# Mutational analysis of a minibinder against a YdeI/OmpD-associated protein

## The target and its site

The target was a protein annotated as bacteriocin-protection, YdeI or OmpD-associated, or possibly one domain of it. Its site combined strands bearing small and hydrophobic side chains with helices and loops rich in polar and charged groups.

Target sequence: MTELGLHTVLWGSGPAAAIVLSDEQVESLGAGKAFPVSVTIGGRTARLRVARMGGKNLIGFSKAVRAELGVEIDQEVDAVIAVDTAERTVEEPPALAEALDADPALRGAFDALSYTARKEHARTVAEAKQEATRERRLARIIESLRG

Starting sequence of the 66-residue minibinder: MLKFIDSFLLRDAEGYPVYVLIYQTEDGKYVFELKDANKPIPFVPEDEDYASADDAFLDAMRILSE

Predicted starting complex, target first:
Amino acid sequence: MTELGLHTVLWGSGPAAAIVLSDEQVESLGAGKAFPVSVTIGGRTARLRVARMGGKNLIGFSKAVRAELGVEIDQEVDAVIAVDTAERTVEEPPALAEALDADPALRGAFDALSYTARKEHARTVAEAKQEATRERRLARIIESLRG
Amino acid sequence: MLKFIDSFLLRDAEGYPVYVLIYQTEDGKYVFELKDANKPIPFVPEDEDYASADDAFLDAMRILSE
């Protein structure tokens, strides 16, 4: 299992925050130039990613991620970074699963979507508090799959 | 009216390609859009808009990493 431990400062450029990695550090992780990672700081772990931007290798920390991990821009951190190879699955709400399973063409179209598209569609149905809202959101998903 | 700023083709947590598109609003703030090929992806951003393109991009990276 390949992990990278480092002591660094959470780099800020205006409102942006990131851990900056050297090319050698990225190569040591062995997963290419852009890939998902788990980052652990202070016993808390976030699922983030290495990306290349402006000639730099960055692990970006959104405002929500910084709040979750309890870190701030310009803070010294001890981070453990590992390639995140855990397979993700989409938990389909019953209404969505039933609609997709009733129509093989819809099921096939949905399963062909990216993981991100599938999980966000499922989330919109799962978050509906009223049946009418859920039915409307499901209808929009179905229409988008058929078009 | 939104002004197109930049686009990125990134891989999500399961390795699927997703487009991140960054736009500037009329008041000089930034927003983003996610697309699976040419189909919009629904999502819930952290904020209505962002002070910089980098902040919008970082929020997109959060969504793609989950």

All structures and effects on binding were computed rather than measured.

Initially, the binder's helix lay across target Ala16, Arg49, Met53 and Ser62, while its strands and loops met target Arg88 and the stretch from Ser114 to Thr124. Below, residues belong to the binder unless assigned to the target.

## Round 1: phenylalanine 57 to tyrosine, aspartate 59 to glutamate, methionine 61 to leucine, serine 65 to alanine

Where these helix mutations were made, predicted affinity climbed, and the variant became the running best. The longer Glu59 hydrogen-bonded to target Ser62, which aspartate had only grazed. Ala65 gave up serine's hydrogen bond to the target Leu48 backbone but packed against target Leu48 and Arg49. Tyr57 and Leu61 kept their predecessors' contacts with target Met53 and Arg49, respectively. No mutation could be credited alone.

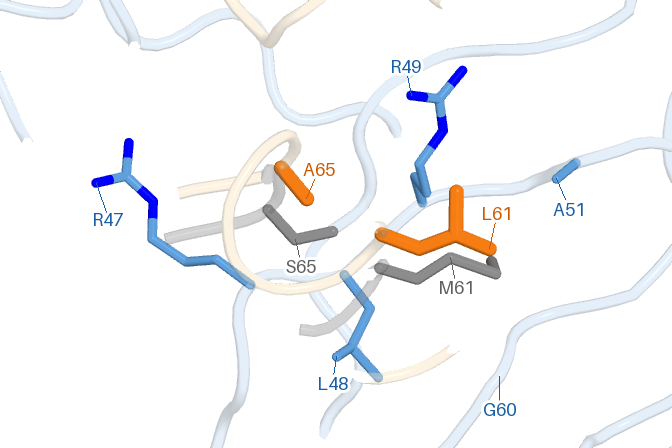
Serine 65 to alanine and methionine 61 to leucine near target Leu48 and Arg49, with old side chains gray, new ones orange and target residues blue. In every panel, a dashed line is a polar contact in that particular model; a bond that most other predictions lack is treated as absent in the text.

## Round 2: proline 42 to lysine

This variant was expected to bind less tightly than the running best. Pro42, in a loop, had rested on target His121, whereas lysine found no lasting partner, and neighbouring Ile41 left target Ala117 and Glu120. Proline's rigid ring may have helped position the loop.

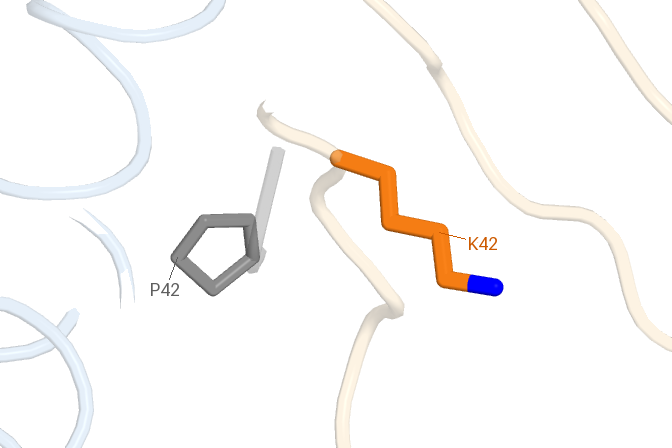
Proline 42 to lysine, with the old binder superimposed on the new pose.

## Round 3: glutamate 14 to aspartate, phenylalanine 43 to alanine

For predicted binding, these loop mutations were very harmful. Glu14 had hydrogen-bonded to the target Arg88 backbone and touched target Tyr115, while Phe43 had only skimmed the target helix around Glu120. Both side chains shrank, but the complex could not be modelled reliably, leaving the cause open.

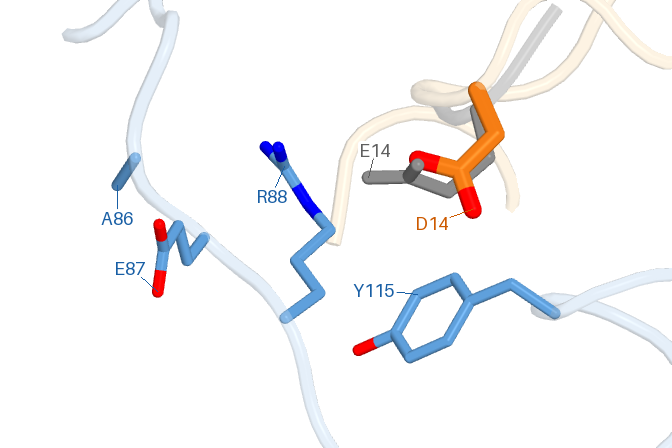
Glutamate 14 to aspartate near target Glu87, Arg88 and Tyr115.

## Round 4: alanine 13 to valine, isoleucine 41 to serine, valine 44 to tryptophan, arginine 62 to methionine

Carrying these mutations, the binder was predicted to bind far worse than the running best. Ala13 had fitted against target Arg88 and Tyr115, Ile41 against target Ala117 and Glu120, Val44 against target Thr124, and helical Arg62 against target Val65. Added bulk or lost packing were plausible causes, but no dependable structure distinguished them.

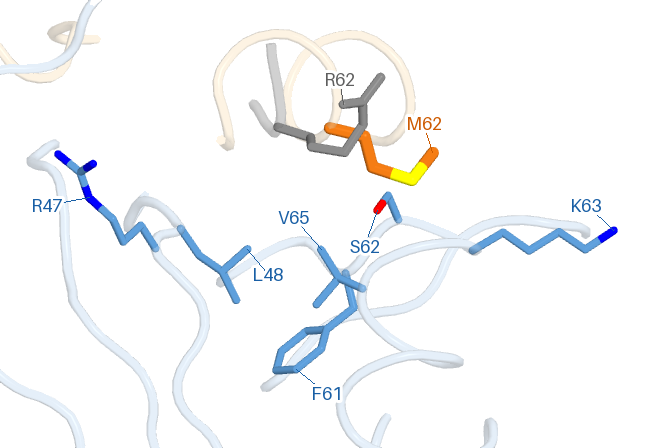
Arginine 62 to methionine near target Leu48, Ser62 and Val65.

## Round 5: proline 42 to glutamine, valine 44 to tryptophan

The computed result for this pair was a loss of binding relative to the running best. Gln42 abandoned target His121, and Trp44 kept neither valine's contact with target Thr124 nor its backbone hydrogen bond to target Arg123. Larger side chains thus made less contact at these loop positions.

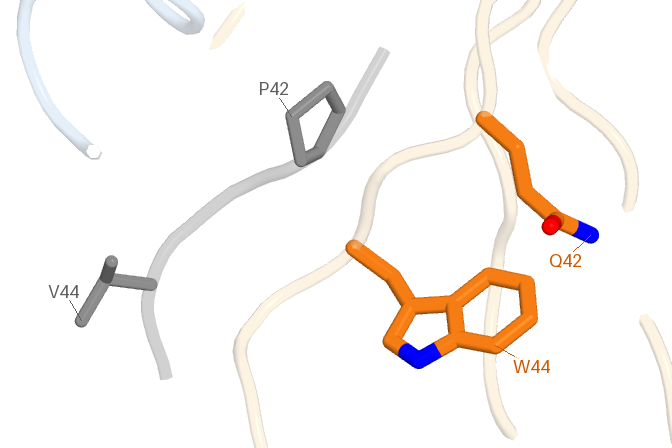
Valine 44 to tryptophan and proline 42 to glutamine, with the old binder superimposed on the new pose.

## Round 6: glutamate 14 to glutamine, aspartate 36 to glutamate, phenylalanine 43 to tyrosine, glutamate 66 to lysine

This variant was modelled as a much weaker binder than the running best, and its placement was uncertain. Asp36 had hydrogen-bonded to the backbone and side chain of target Ser114, a geometry that lengthening could disturb. The terminal Glu66 backbone had bonded to target Arg88 and Tyr115, so lysine may have faced repulsion from the arginine.

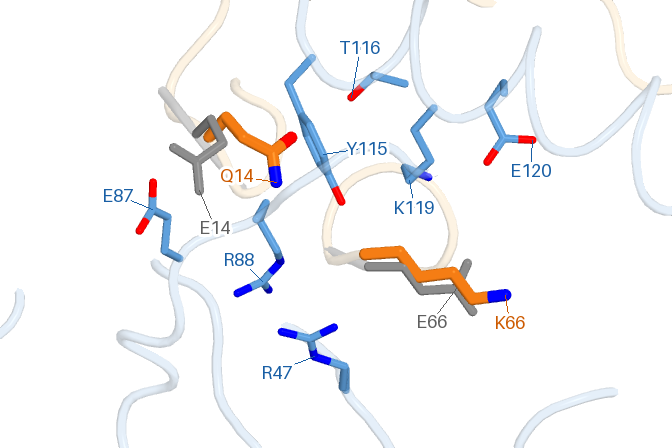
Glutamate 66 to lysine and glutamate 14 to glutamine, overlaid on the earlier pose near target Arg88, Tyr115 and Lys119.

## Round 7: glutamate 14 to leucine, isoleucine 41 to valine, proline 42 to serine, isoleucine 63 to arginine

Where these mutations were made, predicted affinity was roughly preserved, and the running best stood. Leu14 still lay against target Arg88 and Tyr115 without glutamate's hydrogen bond, while Val41 and Ser42 largely disengaged. On the helix, Arg63 formed a salt bridge with target Glu120 but approached the like-charged target Arg123. Gains and losses may have cancelled.

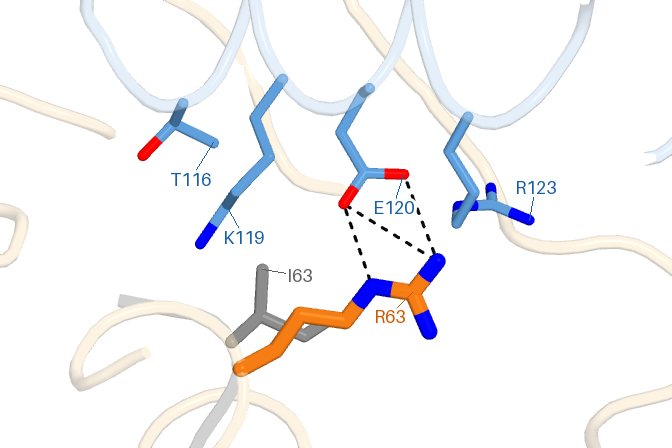
Isoleucine 63 to arginine near target Lys119, Glu120 and Arg123.

## Round 8: aspartate 12 to tryptophan, glutamate 14 to tyrosine, aspartate 54 to asparagine, isoleucine 63 to aspartate

This variant was expected to bind far less tightly than the running best. Asp12, on the first strand, had hydrogen-bonded to target Thr116, a role poorly suited to bulky tryptophan. Asp63 put a negative charge where isoleucine had touched target Glu120. Without a trustworthy complex, both explanations remained conjectural.

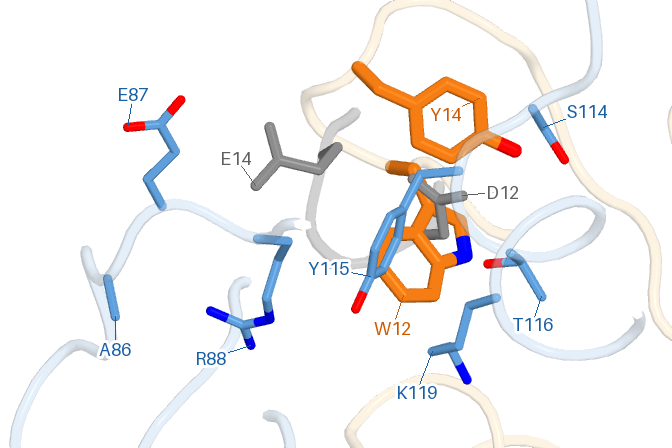
Aspartate 12 to tryptophan and glutamate 14 to tyrosine, overlaid on the earlier pose near target Arg88, Tyr115 and Thr116.

## Round 9: arginine 11 to methionine, leucine 61 to phenylalanine

For modelled binding, this pair was severely harmful. Both original residues had met target Arg49, Arg11 through its backbone and Leu61 by packing. A rigid ring may have crowded a space that accepted leucine and methionine, although no reliable arrangement emerged to show this.

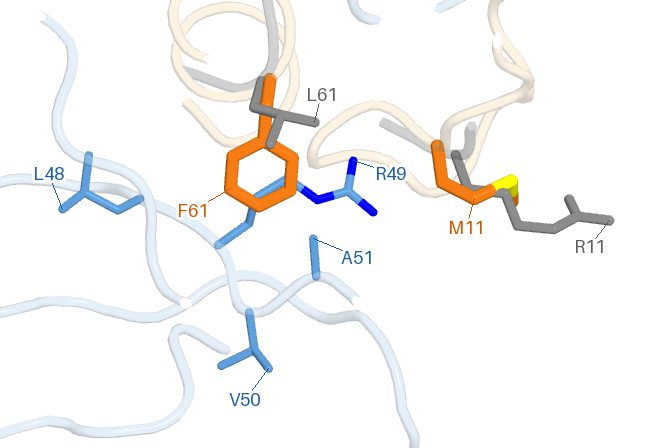
Leucine 61 to phenylalanine and arginine 11 to methionine, overlaid on the earlier pose near target Arg49 and Ala51.

## Round 10: aspartate 36 to leucine, glutamate 66 to phenylalanine

With these mutations, the binder was predicted to bind much worse than the running best and could not be placed with confidence. Leucine could not reproduce aspartate's hydrogen bonds to target Ser114, and phenylalanine brought a nonpolar ring to the polar surroundings of target Arg88. Either could have contributed.

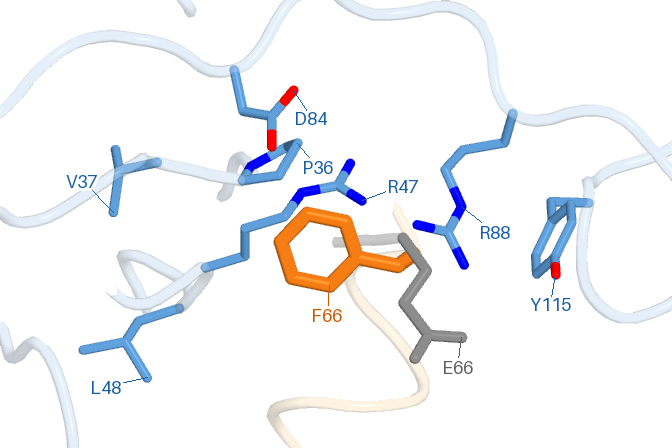
Glutamate 66 to phenylalanine near target Arg47, Arg88 and Tyr115.

## Round 11: arginine 11 to glutamate, glutamate 14 to alanine, tyrosine 16 to histidine, isoleucine 41 to threonine

The computed result was approximate parity in binding with the running best, which was retained. Glu11 kept the backbone bond to target Arg49 despite the charge reversal, and Ala14 still touched target Arg88 and Tyr115. His16 added a hydrogen bond to the target Tyr115 backbone, perhaps offsetting the packing lost at Thr41.

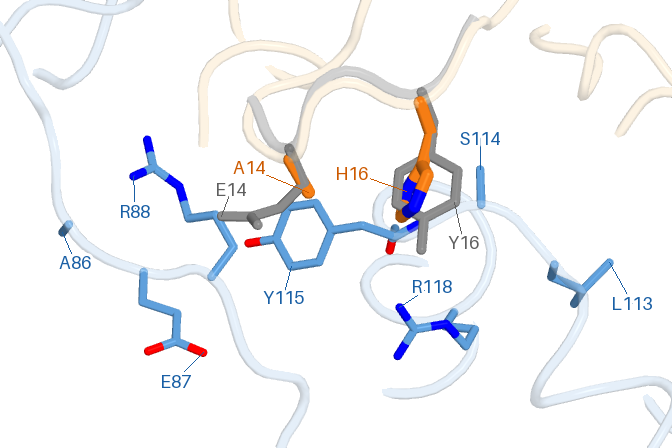
Tyrosine 16 to histidine and glutamate 14 to alanine near target Arg88, Ser114 and Tyr115.

## Round 12: tyrosine 16 to asparagine, valine 44 to leucine

This variant was modelled as a stronger binder than the running best and replaced it. On the second strand, Asn16 exchanged packing against target Tyr115 for a hydrogen bond to its backbone. The longer Leu44 lost the backbone bond to target Arg123 but reached target Glu127 as well as Thr124. Glu66 also gained a salt bridge with target Lys119. Neither mutation was tested alone.

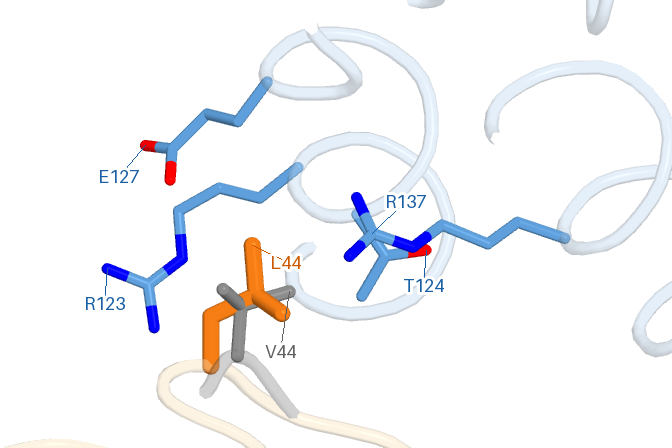
Valine 44 to leucine near target Arg123, Thr124 and Glu127.

## Round 13: isoleucine 41 to valine, leucine 44 to phenylalanine, aspartate 55 to glutamate, glutamate 66 to tyrosine

Where these mutations were made, predicted affinity fell steeply, and no credible complex resulted. Tyr66 lacked the charge that had paired with target Lys119, and Val41 and Phe44 reshaped the loop facing target Ala117 and Thr124. Asp55 had made only glancing contacts. The separate effects were unresolved.

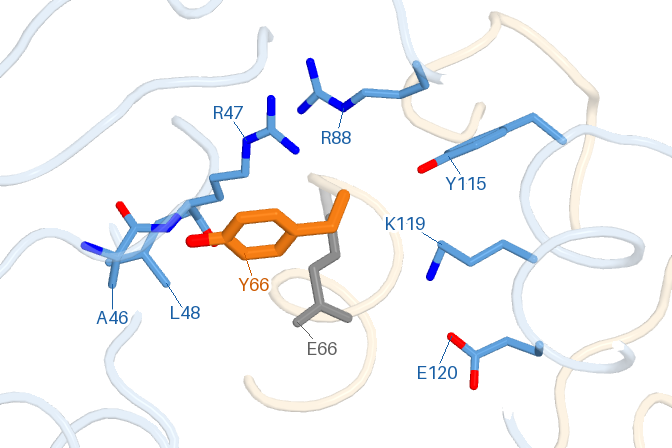
Glutamate 66 to tyrosine, overlaid on the earlier pose near target Arg88, Tyr115 and Lys119.

## Round 14: arginine 11 to histidine

The histidine variant was expected to bind less tightly than the running best. Its backbone bond to target Arg49 survived, so local contacts did not explain the decline. Elsewhere, Glu66 lost its salt bridge with target Lys119, a change of uncertain importance.

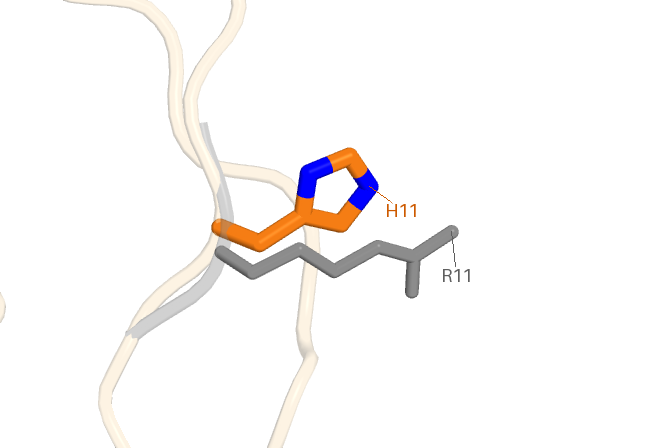
Arginine 11 to histidine in close-up.

## Round 15: tyrosine 50 to glutamate

For predicted binding, this single loop mutation was very harmful and left the binder's position undetermined. Tyr50 had lain against target Lys63. Although glutamate offered a complementary charge, the result suggested that the ring mattered more, either as a surface for lysine's aliphatic chain or as support for the loop.

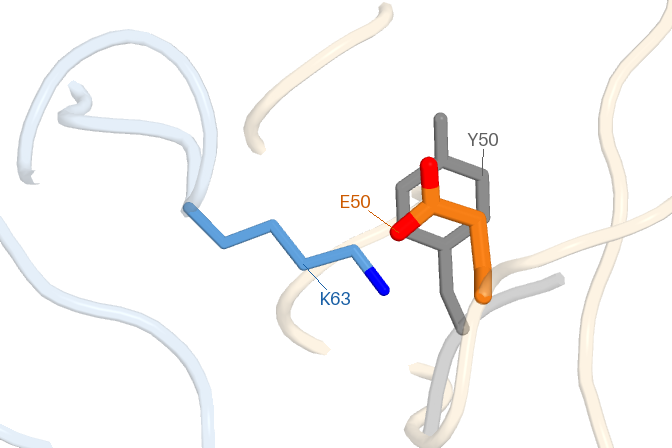
Tyrosine 50 to glutamate, overlaid on the earlier pose near target Lys63.

## Round 16: alanine 65 to glycine

Carrying glycine here, the binder was predicted to bind far worse than the running best. The backbone bond to target Arg88 remained, but packing against target Leu48 and Arg49 vanished with the methyl group. Glycine's flexibility may also have loosened the end of the helix.

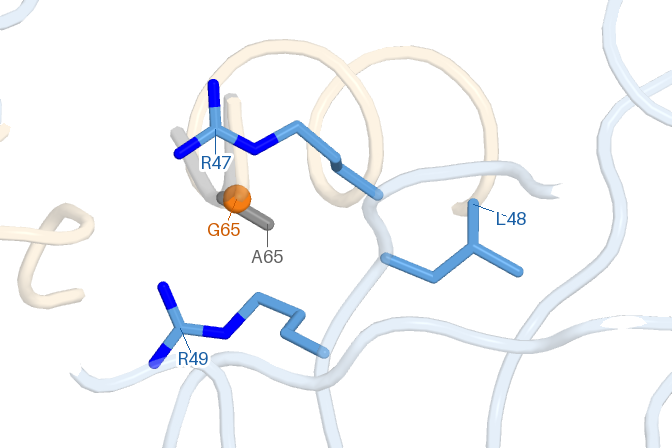
Alanine 65 to glycine near target Arg47, Leu48 and Arg49.

## Round 17: leucine 58 to phenylalanine

The computed result was a gain in binding over the running best, and the mutation was kept. Leu58, on the helix, had touched target Gly60, whereas phenylalanine also reached target Ala16, Ala18, Met53, Phe61 and Ser62. The small residues there probably left room for a broad ring. Asp55 gained a hydrogen bond to the target Lys63 backbone, although Glu66 lost its salt bridge with target Lys119.

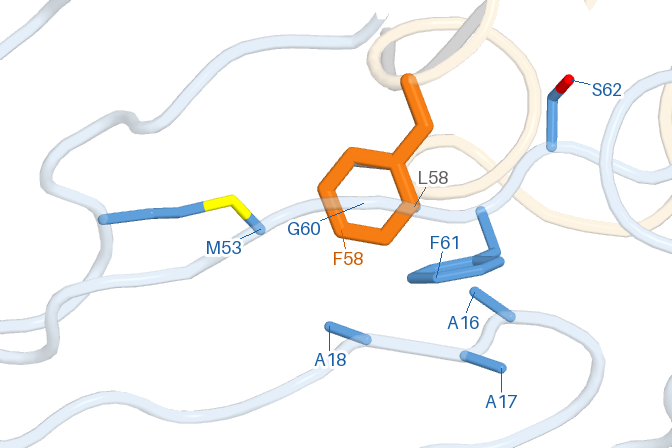
Leucine 58 to phenylalanine near target Ala16, Ala18, Met53 and Gly60.

## The resulting design

The best design combined the mutations of rounds 1, 12 and 17, giving Asn16, Leu44, Tyr57, Phe58, Glu59, Leu61 and Ala65. It was predicted to bind far better than the starting design, with a confidently modelled interface.

Final sequence: MLKFIDSFLLRDAEGNPVYVLIYQTEDGKYVFELKDANKPIPFLPEDEDYASADDAYFEALRILAE

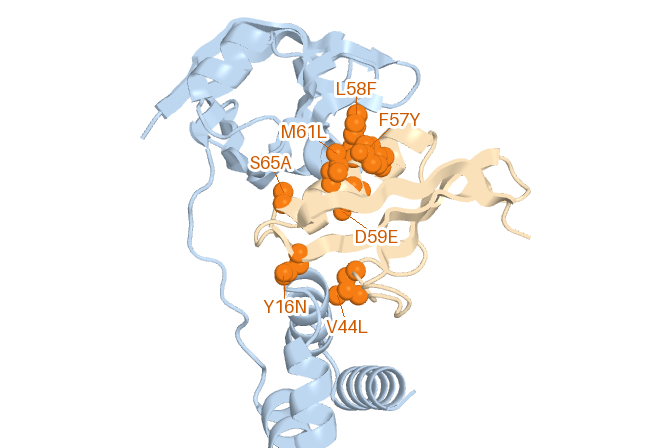
The final complex, with the target pale blue, the binder pale orange and mutated side chains as orange spheres.

## What the target wants from a binder

Along the helix, the predictions favored an aromatic ring at position 58 over target Gly60, and alanine at 65 against target Leu48 and Arg49. In the loops, they favored tyrosine at 50 beside target Lys63 and, less strictly, proline at 42 on target His121. Each preference was supported by a single mutation.

Combined mutations gave weaker support for short hydrogen-bonding side chains at 12, 16 and 36, facing target Ser114 to Thr116, for medium aliphatic residues at 44 and 61, and for glutamate at 59 and 66. Positions 14 and 41 accepted some substitutions in combination.

The predictions argued most clearly against glycine at 65 and glutamate at 50, followed by lysine at 42 and histidine at 11. Aromatic residues at 12, 44, 61 and 66 also seemed best avoided, as they appeared only in variants with weaker predicted binding, though always alongside other mutations.